The target was a GNAT family N-acetyltransferase from an Actinomycetes bacterium, possibly a single domain of the protein. The site was a helical surface mixing nonpolar and polar side chains, and the binder was an antibody Fv.

Target sequence: MTDVRGAEISIDQLQASEHDEALAVLARAFWPDPVFGFFAKTRVQEHQMLPGAFGAFVADAAPFDKCWAARAGDRVVGAAIWVPPGEMPRTKSREAMLQLRVARLLINGRNRMRGINLLAAVDKVHPHEPHWYLALLGTDPLVQGRGAGGRLLQPVLNIADNDGVLAYLETQKPENIAFYSRHGFTVADEISIEGSPTVWTMRREPR

Starting Fv: VH: QVQLVQSGAEVRKPGASVKVSCKASGDTFGIDFISWVRQAPGQGLEWMGGIIELFGTTNYAQAFQGRVTITANESTSTAYMELSSLRSEDTAIYYCARDRFPDIDASYWGAGTLVTVSS VL: DIQMTQSPSTLSASIGDRVTITCRASEGISNYLAWYQQKPGKAPKLLIYKASSLQSGAPSRFSGSGSGTDFTLTISSLQPDDFATYYCQQAYSLPMTFGGGTKLEIK

The two are predicted to dock like this:
Amino acid sequence: MTDVRGAEISIDQLQASEHDEALAVLARAFWPDPVFGFFAKTRVQEHQMLPGAFGAFVADAAPFDKCWAARAGDRVVGAAIWVPPGEMPRTKSREAMLQLRVARLLINGRNRMRGINLLAAVDKVHPHEPHWYLALLGTDPLVQGRGAGGRLLQPVLNIADNDGVLAYLETQKPENIAFYSRHGFTVADEISIEGSPTVWTMRREPR
Amino acid sequence: QVQLVQSGAEVRKPGASVKVSCKASGDTFGIDFISWVRQAPGQGLEWMGGIIELFGTTNYAQAFQGRVTITANESTSTAYMELSSLRSEDTAIYYCARDRFPDIDASYWGAGTLVTVSS
Amino acid sequence: DIQMTQSPSTLSASIGDRVTITCRASEGISNYLAWYQQKPGKAPKLLIYKASSLQSGAPSRFSGSGSGTDFTLTISSLQPDDFATYYCQQAYSLPMTFGGGTKLEIK
């Protein structure tokens, strides 16, 4: 018997002790993914890459303490990982640490040169004015369709509105464009390189 | 065992450029941070810059910004350092080093390349 | 940039002495500090990483301590092979930086 009535979903800050649980949720939410699938030799390798890749991004963002969890009871069922204004683009040291963590995942994959070119193209258009950066957003497939993703955005979007600061993200799943548009994001760039997945950037002006 | 083999000694005139190579033999090229460090006669060690081979991402010390170019070729397991607009004070031994920044828990150094800048 | 101040610049000592060399960072670097030994005409050789971890093959008479801004390399009983120049290096942030070196000479 499924719990179709479900526990009420609450939104609160993600605790450091919950990072591994959040990585598992994000991995389930993203797989299969056009970009990670492009790097992976097999679907199994893609699945194995996701926790490591998300771990690298969470390790970079976690010191800023701008991560939120969606919880059903005491279970993490969603996460939003943000980097605050002034902290993107990354410093040289942060970028080097991130790249070294990710390099281990990519060296045994495929499409490495094309994939690196794609990542460089995405990085090139990253805003330099102050902005909130949504690094990762995902909800457990078991709770999708209950509005948890939108609720995970709201704590930071409210701060951004109060502070008059834009929000920014990249997405590689075209179906997510409509979702982000409902929360005030509009497509800014489409990065389309022959033989590589398409990535969209989206911006949200403060209200 | 990783060995780093550097190109041979160079003599240059002021205003010229020099390019030093560093070829890795042994394990796992591409996932390490490759640094270039110089040492003038009787002086200490001076970090010049580095590269993450897989991504081609470079970082340069401010003193060398605009004069140094660091590159890598994964297919040949070779890193390069080019220093332009040479001056007599650039006379030094130039080392390449590979490590696992930030921990530096496996550090491998080349034997060094003497670059002499004289008129 | 993080400045590394190493002292003393020169140290005279006798075989059997306990020797300490210090390194101070201009800002906190946690434990991302390495110690190198360099002999004339040779490349630097890693002795200590992460402030206190002895590199495989390095003599057990070498030890490192410290975290944050203040670090120490200790040689418990100086041997003839230990007369060399010693450098600290921070790897906390880019650009990585070296201390000025300590030349350890026979007294």

Binder residues are marked HC (heavy chain) or LC (light chain) and numbered sequentially along each chain. At the outset, HC Ile52, Leu54, Phe55 and Thr57 of CDR-H2 together covered target Ala96, Gln99, Leu100, Ala103, Leu106 and Ile116. In CDR-H1, HC Ile31 met target Ile107 and HC Phe33 met target Leu100, while LC Leu94 of CDR-L3 lay against target Ser93 and Ala96. All structures were generated by modelling, and the effects on binding were predicted from them rather than measured.

## Step 1: HC 31 and 55

The form carrying HC Ile31 to Leu and HC Phe55 to Ile was predicted to grip the target far less tightly than the starting design, which remained the reference. HC Ile31 had touched target Ile107, and the HC Phe55 ring had rested on target Gln99, Ala103, Leu106 and Ile116. The mutant could not be placed reliably, so neither mutation's share of the loss could be traced.

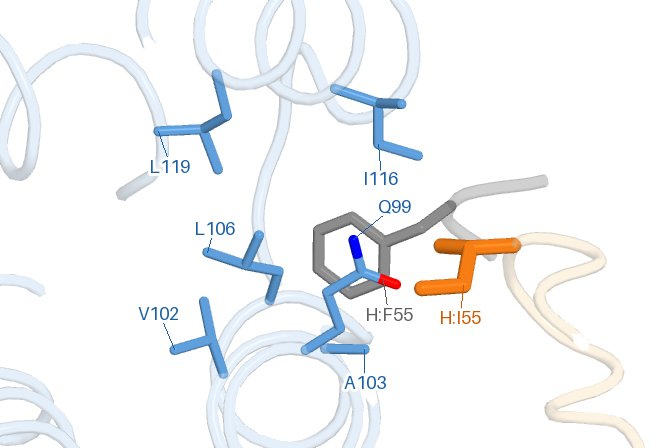
HC Phe55 to Ile, with the old side chain gray, the new one orange, and target residues including Gln99, Ala103, Leu106 and Ile116 blue. Dashes in these pictures mark polar contacts in a single prediction; some don't hold up in repeat predictions, and the text doesn't count them.

## Step 2: LC 96

As a result of LC Met96 to Phe, predicted affinity was gained. The methionine in CDR-L3 had made no steady contact, whereas the ring lay against target Met97 and Leu100. A rigid, nonpolar face probably suited these hydrophobic side chains well enough to offset LC Leu94 losing its packing and backbone hydrogen bond with target Ser93. This variant became the reference.

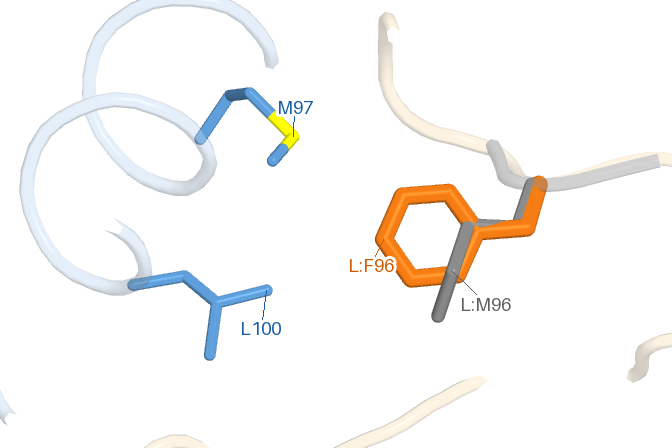
LC Met96 to Phe beside target Met97 and Leu100, with the old binder superposed on the new pose.

## Step 3: Glutamate at HC 103

Applied to the reference, HC Asp103 to Glu was predicted to be about neutral for binding. The CDR-H3 aspartate had formed a backbone hydrogen bond with target Arg104, but the longer glutamate found no lasting partner. HC Ile104 also left that arginine, while HC Thr57 gained contact with target Gln99. The mutation was not kept.

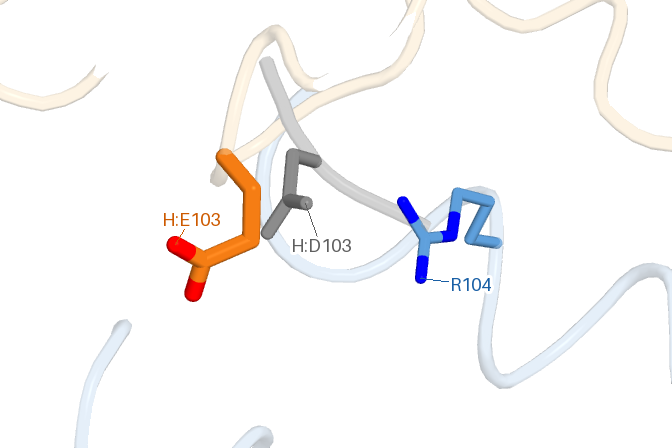
HC Asp103 to Glu near target Arg104.

## Step 4: Phenylalanine at HC 103

The binder was altered by HC Asp103 to Phe, and its modelled grip stayed much as it was. The ring made no steady contact. The hydrogen bond and the HC Ile104 contact with target Arg104 again disappeared, and HC Phe55 lost target Val102. Since an acid and an aromatic residue fared alike, this position appeared to contribute little. The reference was unchanged.

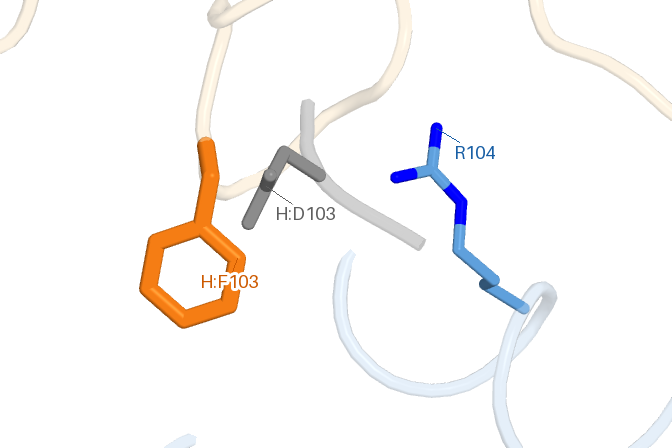
HC Asp103 to Phe near target Arg104.

## Step 5: HC 30 and 55

The computed outcome of HC Gly30 to Arg with HC Phe55 to Gln was a large loss of engagement. Neither residue at HC 30 held the target steadily. HC Phe55 had covered target Gln99, Val102, Ala103 and Ile116, but glutamine only grazed Gln99 and Ala103, and neighbouring HC Ile52 and Leu54 lost some of their contacts. A polar amide was probably a poor match for this largely nonpolar patch, although the arginine could not be cleared of a part. Both mutations were discarded.

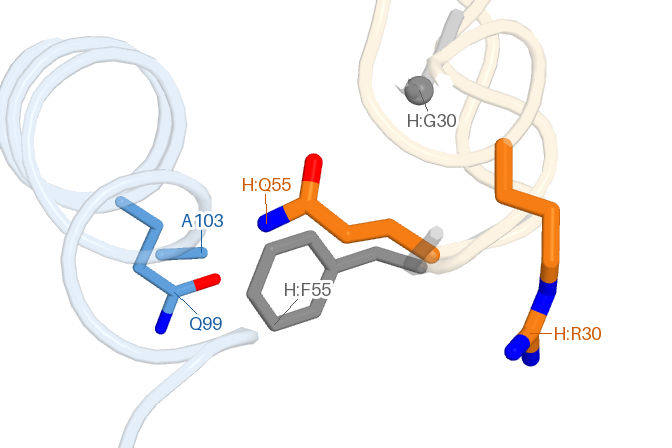
HC Phe55 to Gln and HC Gly30 to Arg with target Gln99 and Ala103, the old binder superposed on the new pose.

## Step 6: Tyrosine at HC 54

The HC Leu54 to Tyr form was predicted to hold the target more tightly. Leucine had touched target Ala103, Leu106 and Ile116; tyrosine lay against Ala103, Leu106, Ile107 and Arg112 and made a backbone hydrogen bond with the last. That arginine also gained a backbone hydrogen bond with HC Glu53 and a salt bridge with framework HC Glu74. The broad ring seemed to link the nonpolar patch to a polar network beside it. This variant became the reference.

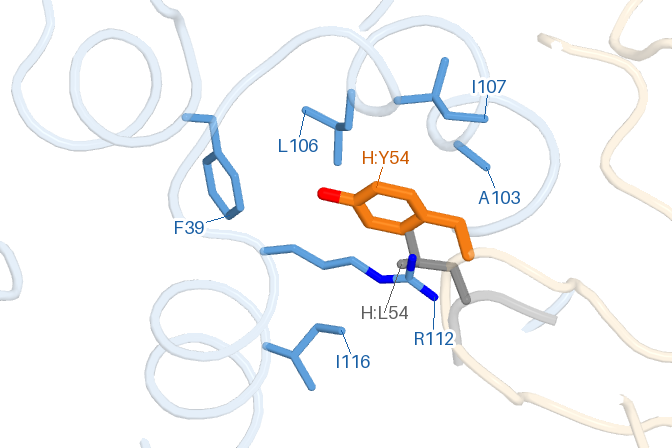
HC Leu54 to Tyr among target Phe39, Ala103, Leu106, Ile107, Arg112 and Ile116.

## Step 7: Leucine at HC 55

With HC Phe55 to Leu, much predicted affinity was lost. Leucine retained target Gln99 and Ile116 but no longer reached Val102 or Ala103. HC Ile52 and Tyr54 also lost packing, and the bond from HC Glu53 to target Arg112 broke. This isolated mutation suggested that hydrophobicity alone was insufficient, and that the size and flatness of the ring helped seat the whole loop. Phenylalanine was retained.

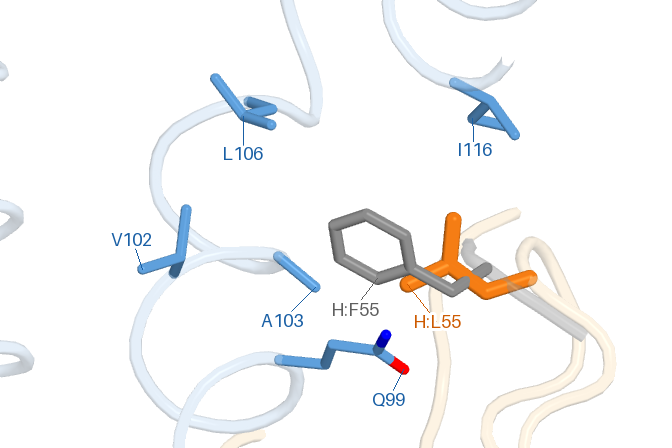
HC Phe55 to Leu among target Gln99, Val102, Ala103, Leu106 and Ile116.

## Step 8: LC 94 and 96

Applied together, LC Leu94 to Pro and LC Phe96 to Asp were predicted to be highly detrimental to binding. In the reference, LC Leu94 touched target Ala96 and Met97 and again had its backbone hydrogen bond with Ser93, while LC Phe96 covered target Met97 and Leu100. No dependable pose emerged for the mutant. Proline lacks a backbone NH, and aspartate would bring charge to a nonpolar surface, so either might have been responsible. Neither was kept.

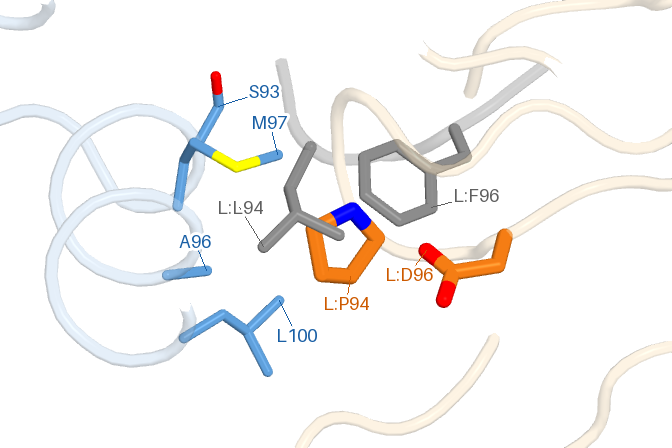
LC Leu94 to Pro and LC Phe96 to Asp with target Ser93, Ala96, Met97 and Leu100.

## Step 9: HC 106 and LC 91

The binder was altered by HC Ala106 to Ser and LC Ala91 to Val. Its predicted grip was thereby tightened. HC 106, in CDR-H3, had no steady target contact in either form, and LC 91, in CDR-L3, only brushed target Met97 before and after. The contacts did not explain the gain, and neither mutation could be credited alone. Both entered the reference.

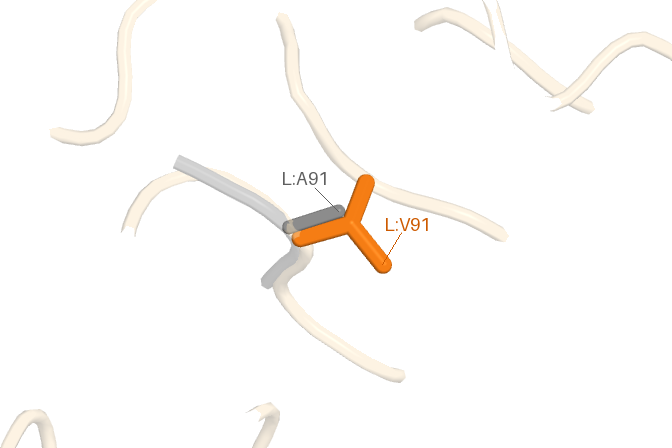
LC Ala91 to Val, with no target residue near enough to be drawn.

## Step 10: Leucine at HC 54

For engagement of the target, the predicted outcome of reverting HC Tyr54 to Leu was a loss. Leucine still touched target Ala103, Leu106, Ile107 and Arg112, but missed Ile116, which tyrosine reached in this reference. Target Arg112 lost its backbone hydrogen bonds with HC 53 and 54 and its salt bridge with HC Glu74. New contacts elsewhere apparently did not compensate, and tyrosine stayed.

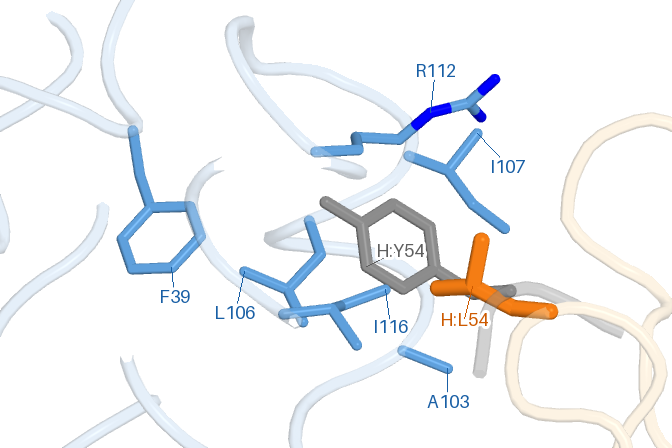
HC Tyr54 to Leu among target Phe39, Ala103, Leu106, Ile107, Arg112 and Ile116.

## Step 11: Lysine at HC 31

The HC Ile31 to Lys form gripped the target about as tightly in the model. By now the isoleucine had no steady contact. Lysine reached target Ile107, but HC Phe29 lost that same residue and HC Tyr54 lost target Ala103. The exchange may simply have balanced out, and the reference stood.

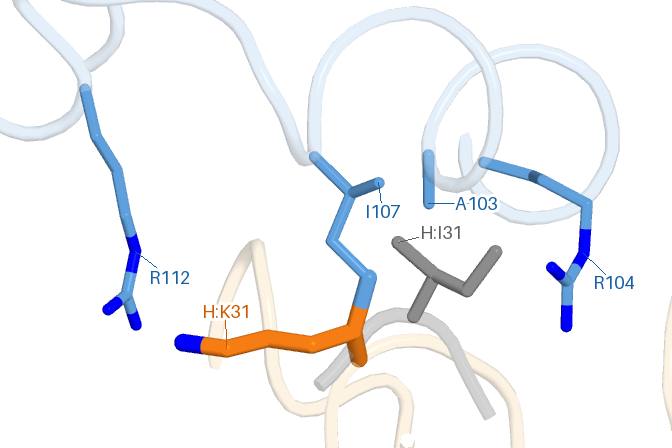
HC Ile31 to Lys near target Ala103, Arg104, Ile107 and Arg112.

## Step 12: Asparagine at HC 31

As a result of HC Ile31 to Asn, computed affinity was neither appreciably gained nor lost. Asparagine also touched target Ile107, and HC Asn59 gained a hydrogen bond with target Ser93. Tolerance of both charged and neutral polar residues suggested that HC 31 was peripheral in this reference. Isoleucine was retained.

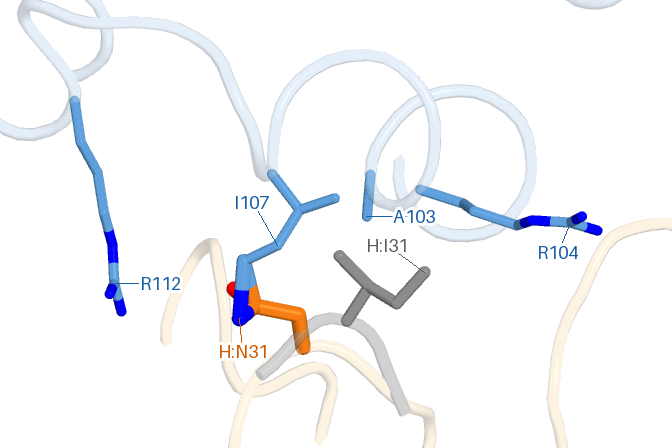
HC Ile31 to Asn near target Ala103, Arg104, Ile107 and Arg112.

## Step 13: HC 52

Introduced into the reference, HC Ile52 to Trp was predicted to be strongly detrimental. Isoleucine had fitted against target Ala96, Gln99 and Leu100; tryptophan traded Ala96 for Ala103. HC Tyr54 lost target Ala103 and Leu106, and HC Glu53 lost its bond with target Arg112. Despite new contacts from CDR-H3 and the light chain, the bulky indole probably displaced its neighbours from better positions. It was not kept.

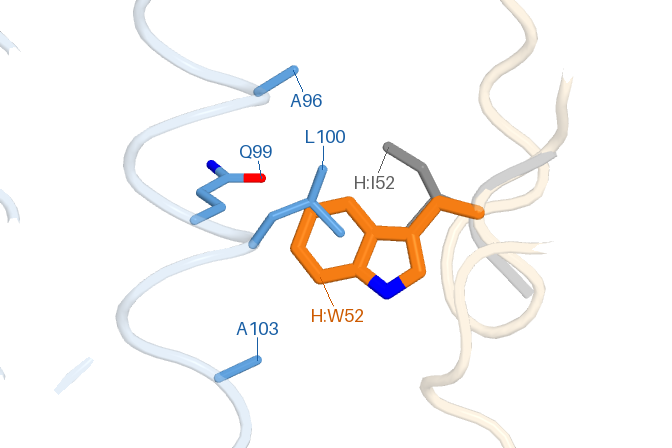
HC Ile52 to Trp with target Ala96, Gln99, Leu100 and Ala103, the old binder superposed on the new pose.

## Step 14: HC 54 and LC 91

The binder received HC Tyr54 to Leu and LC Val91 to Trp, and its modelled grip loosened. Leucine kept target Ala103, Leu106 and Ile107 but gave up Arg112 and Ile116. Tryptophan, like valine, merely skimmed target Met97. The result resembled step 10, so removal of the tyrosine could have accounted for it. Neither mutation was carried forward.

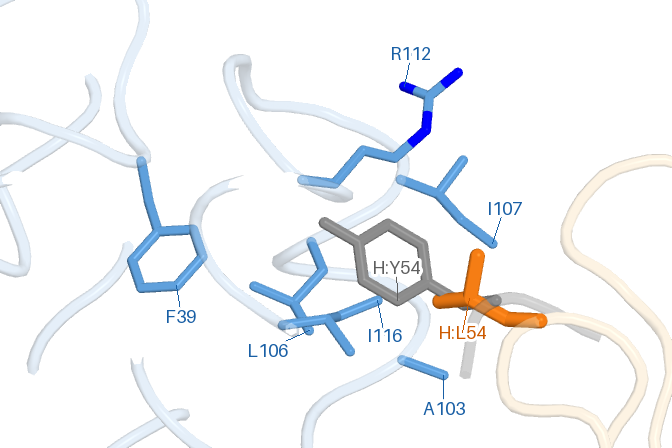
HC Tyr54 to Leu with target Phe39, Ala103, Leu106, Ile107, Arg112 and Ile116.

## Step 15: Asparagine at HC 54

The predicted outcome of HC Tyr54 to Asn was a large loss of engagement. Of the target residues that tyrosine had covered, asparagine kept only Ile107, and the backbone hydrogen bonds with target Arg112 vanished. Leucine had at least preserved most of the nonpolar packing, which probably explained why the small, polar residue cost more. The reference was unchanged.

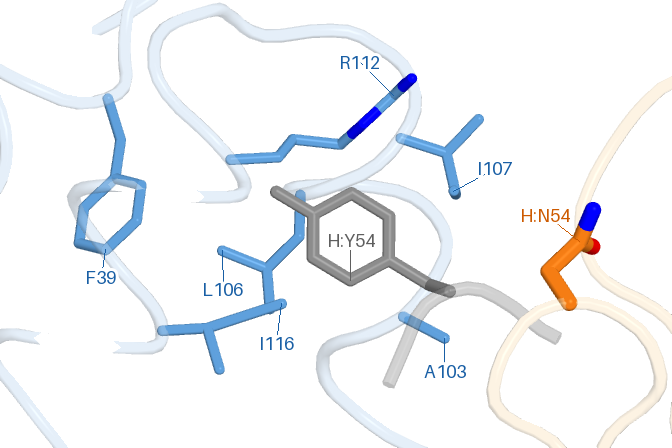
HC Tyr54 to Asn among target Phe39, Ala103, Leu106, Ile107, Arg112 and Ile116.

## The resulting design

The best design was the reference set in step 9, carrying HC Leu54 to Tyr, HC Ala106 to Ser, LC Ala91 to Val and LC Met96 to Phe. It was predicted to bind far better than the starting Fv, with a confidently modelled interface.

Final Fv: VH: QVQLVQSGAEVRKPGASVKVSCKASGDTFGIDFISWVRQAPGQGLEWMGGIIEYFGTTNYAQAFQGRVTITANESTSTAYMELSSLRSEDTAIYYCARDRFPDIDSSYWGAGTLVTVSS VL: DIQMTQSPSTLSASIGDRVTITCRASEGISNYLAWYQQKPGKAPKLLIYKASSLQSGAPSRFSGSGSGTDFTLTISSLQPDDFATYYCQQVYSLPFTFGGGTKLEIK

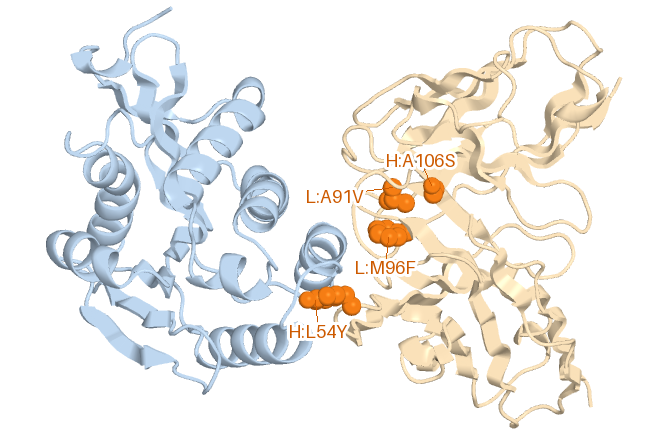
The final complex, with the target pale blue, the binder pale orange, and side chains that differ from the start as orange spheres.

The predictions favored an interface carried by CDR-H2 and supported by CDR-L3. They preferred isoleucine to a bulkier ring at HC 52, against target Ala96, Gln99 and Leu100; tyrosine at HC 54, spanning the nonpolar patch and target Arg112; phenylalanine at HC 55, over target Gln99, Ala103 and Ile116; and phenylalanine at LC 96, on target Met97 and Leu100. HC Ser106 and LC Val91 were favored as a pair, for no evident structural reason, whereas single mutations at HC 31 and HC 103 made little difference. The predictions argued against aliphatic or small polar replacements for the CDR-H2 rings, excess bulk at HC 52, proline at LC 94 combined with aspartate at LC 96, and changes that disturbed the network around target Arg112.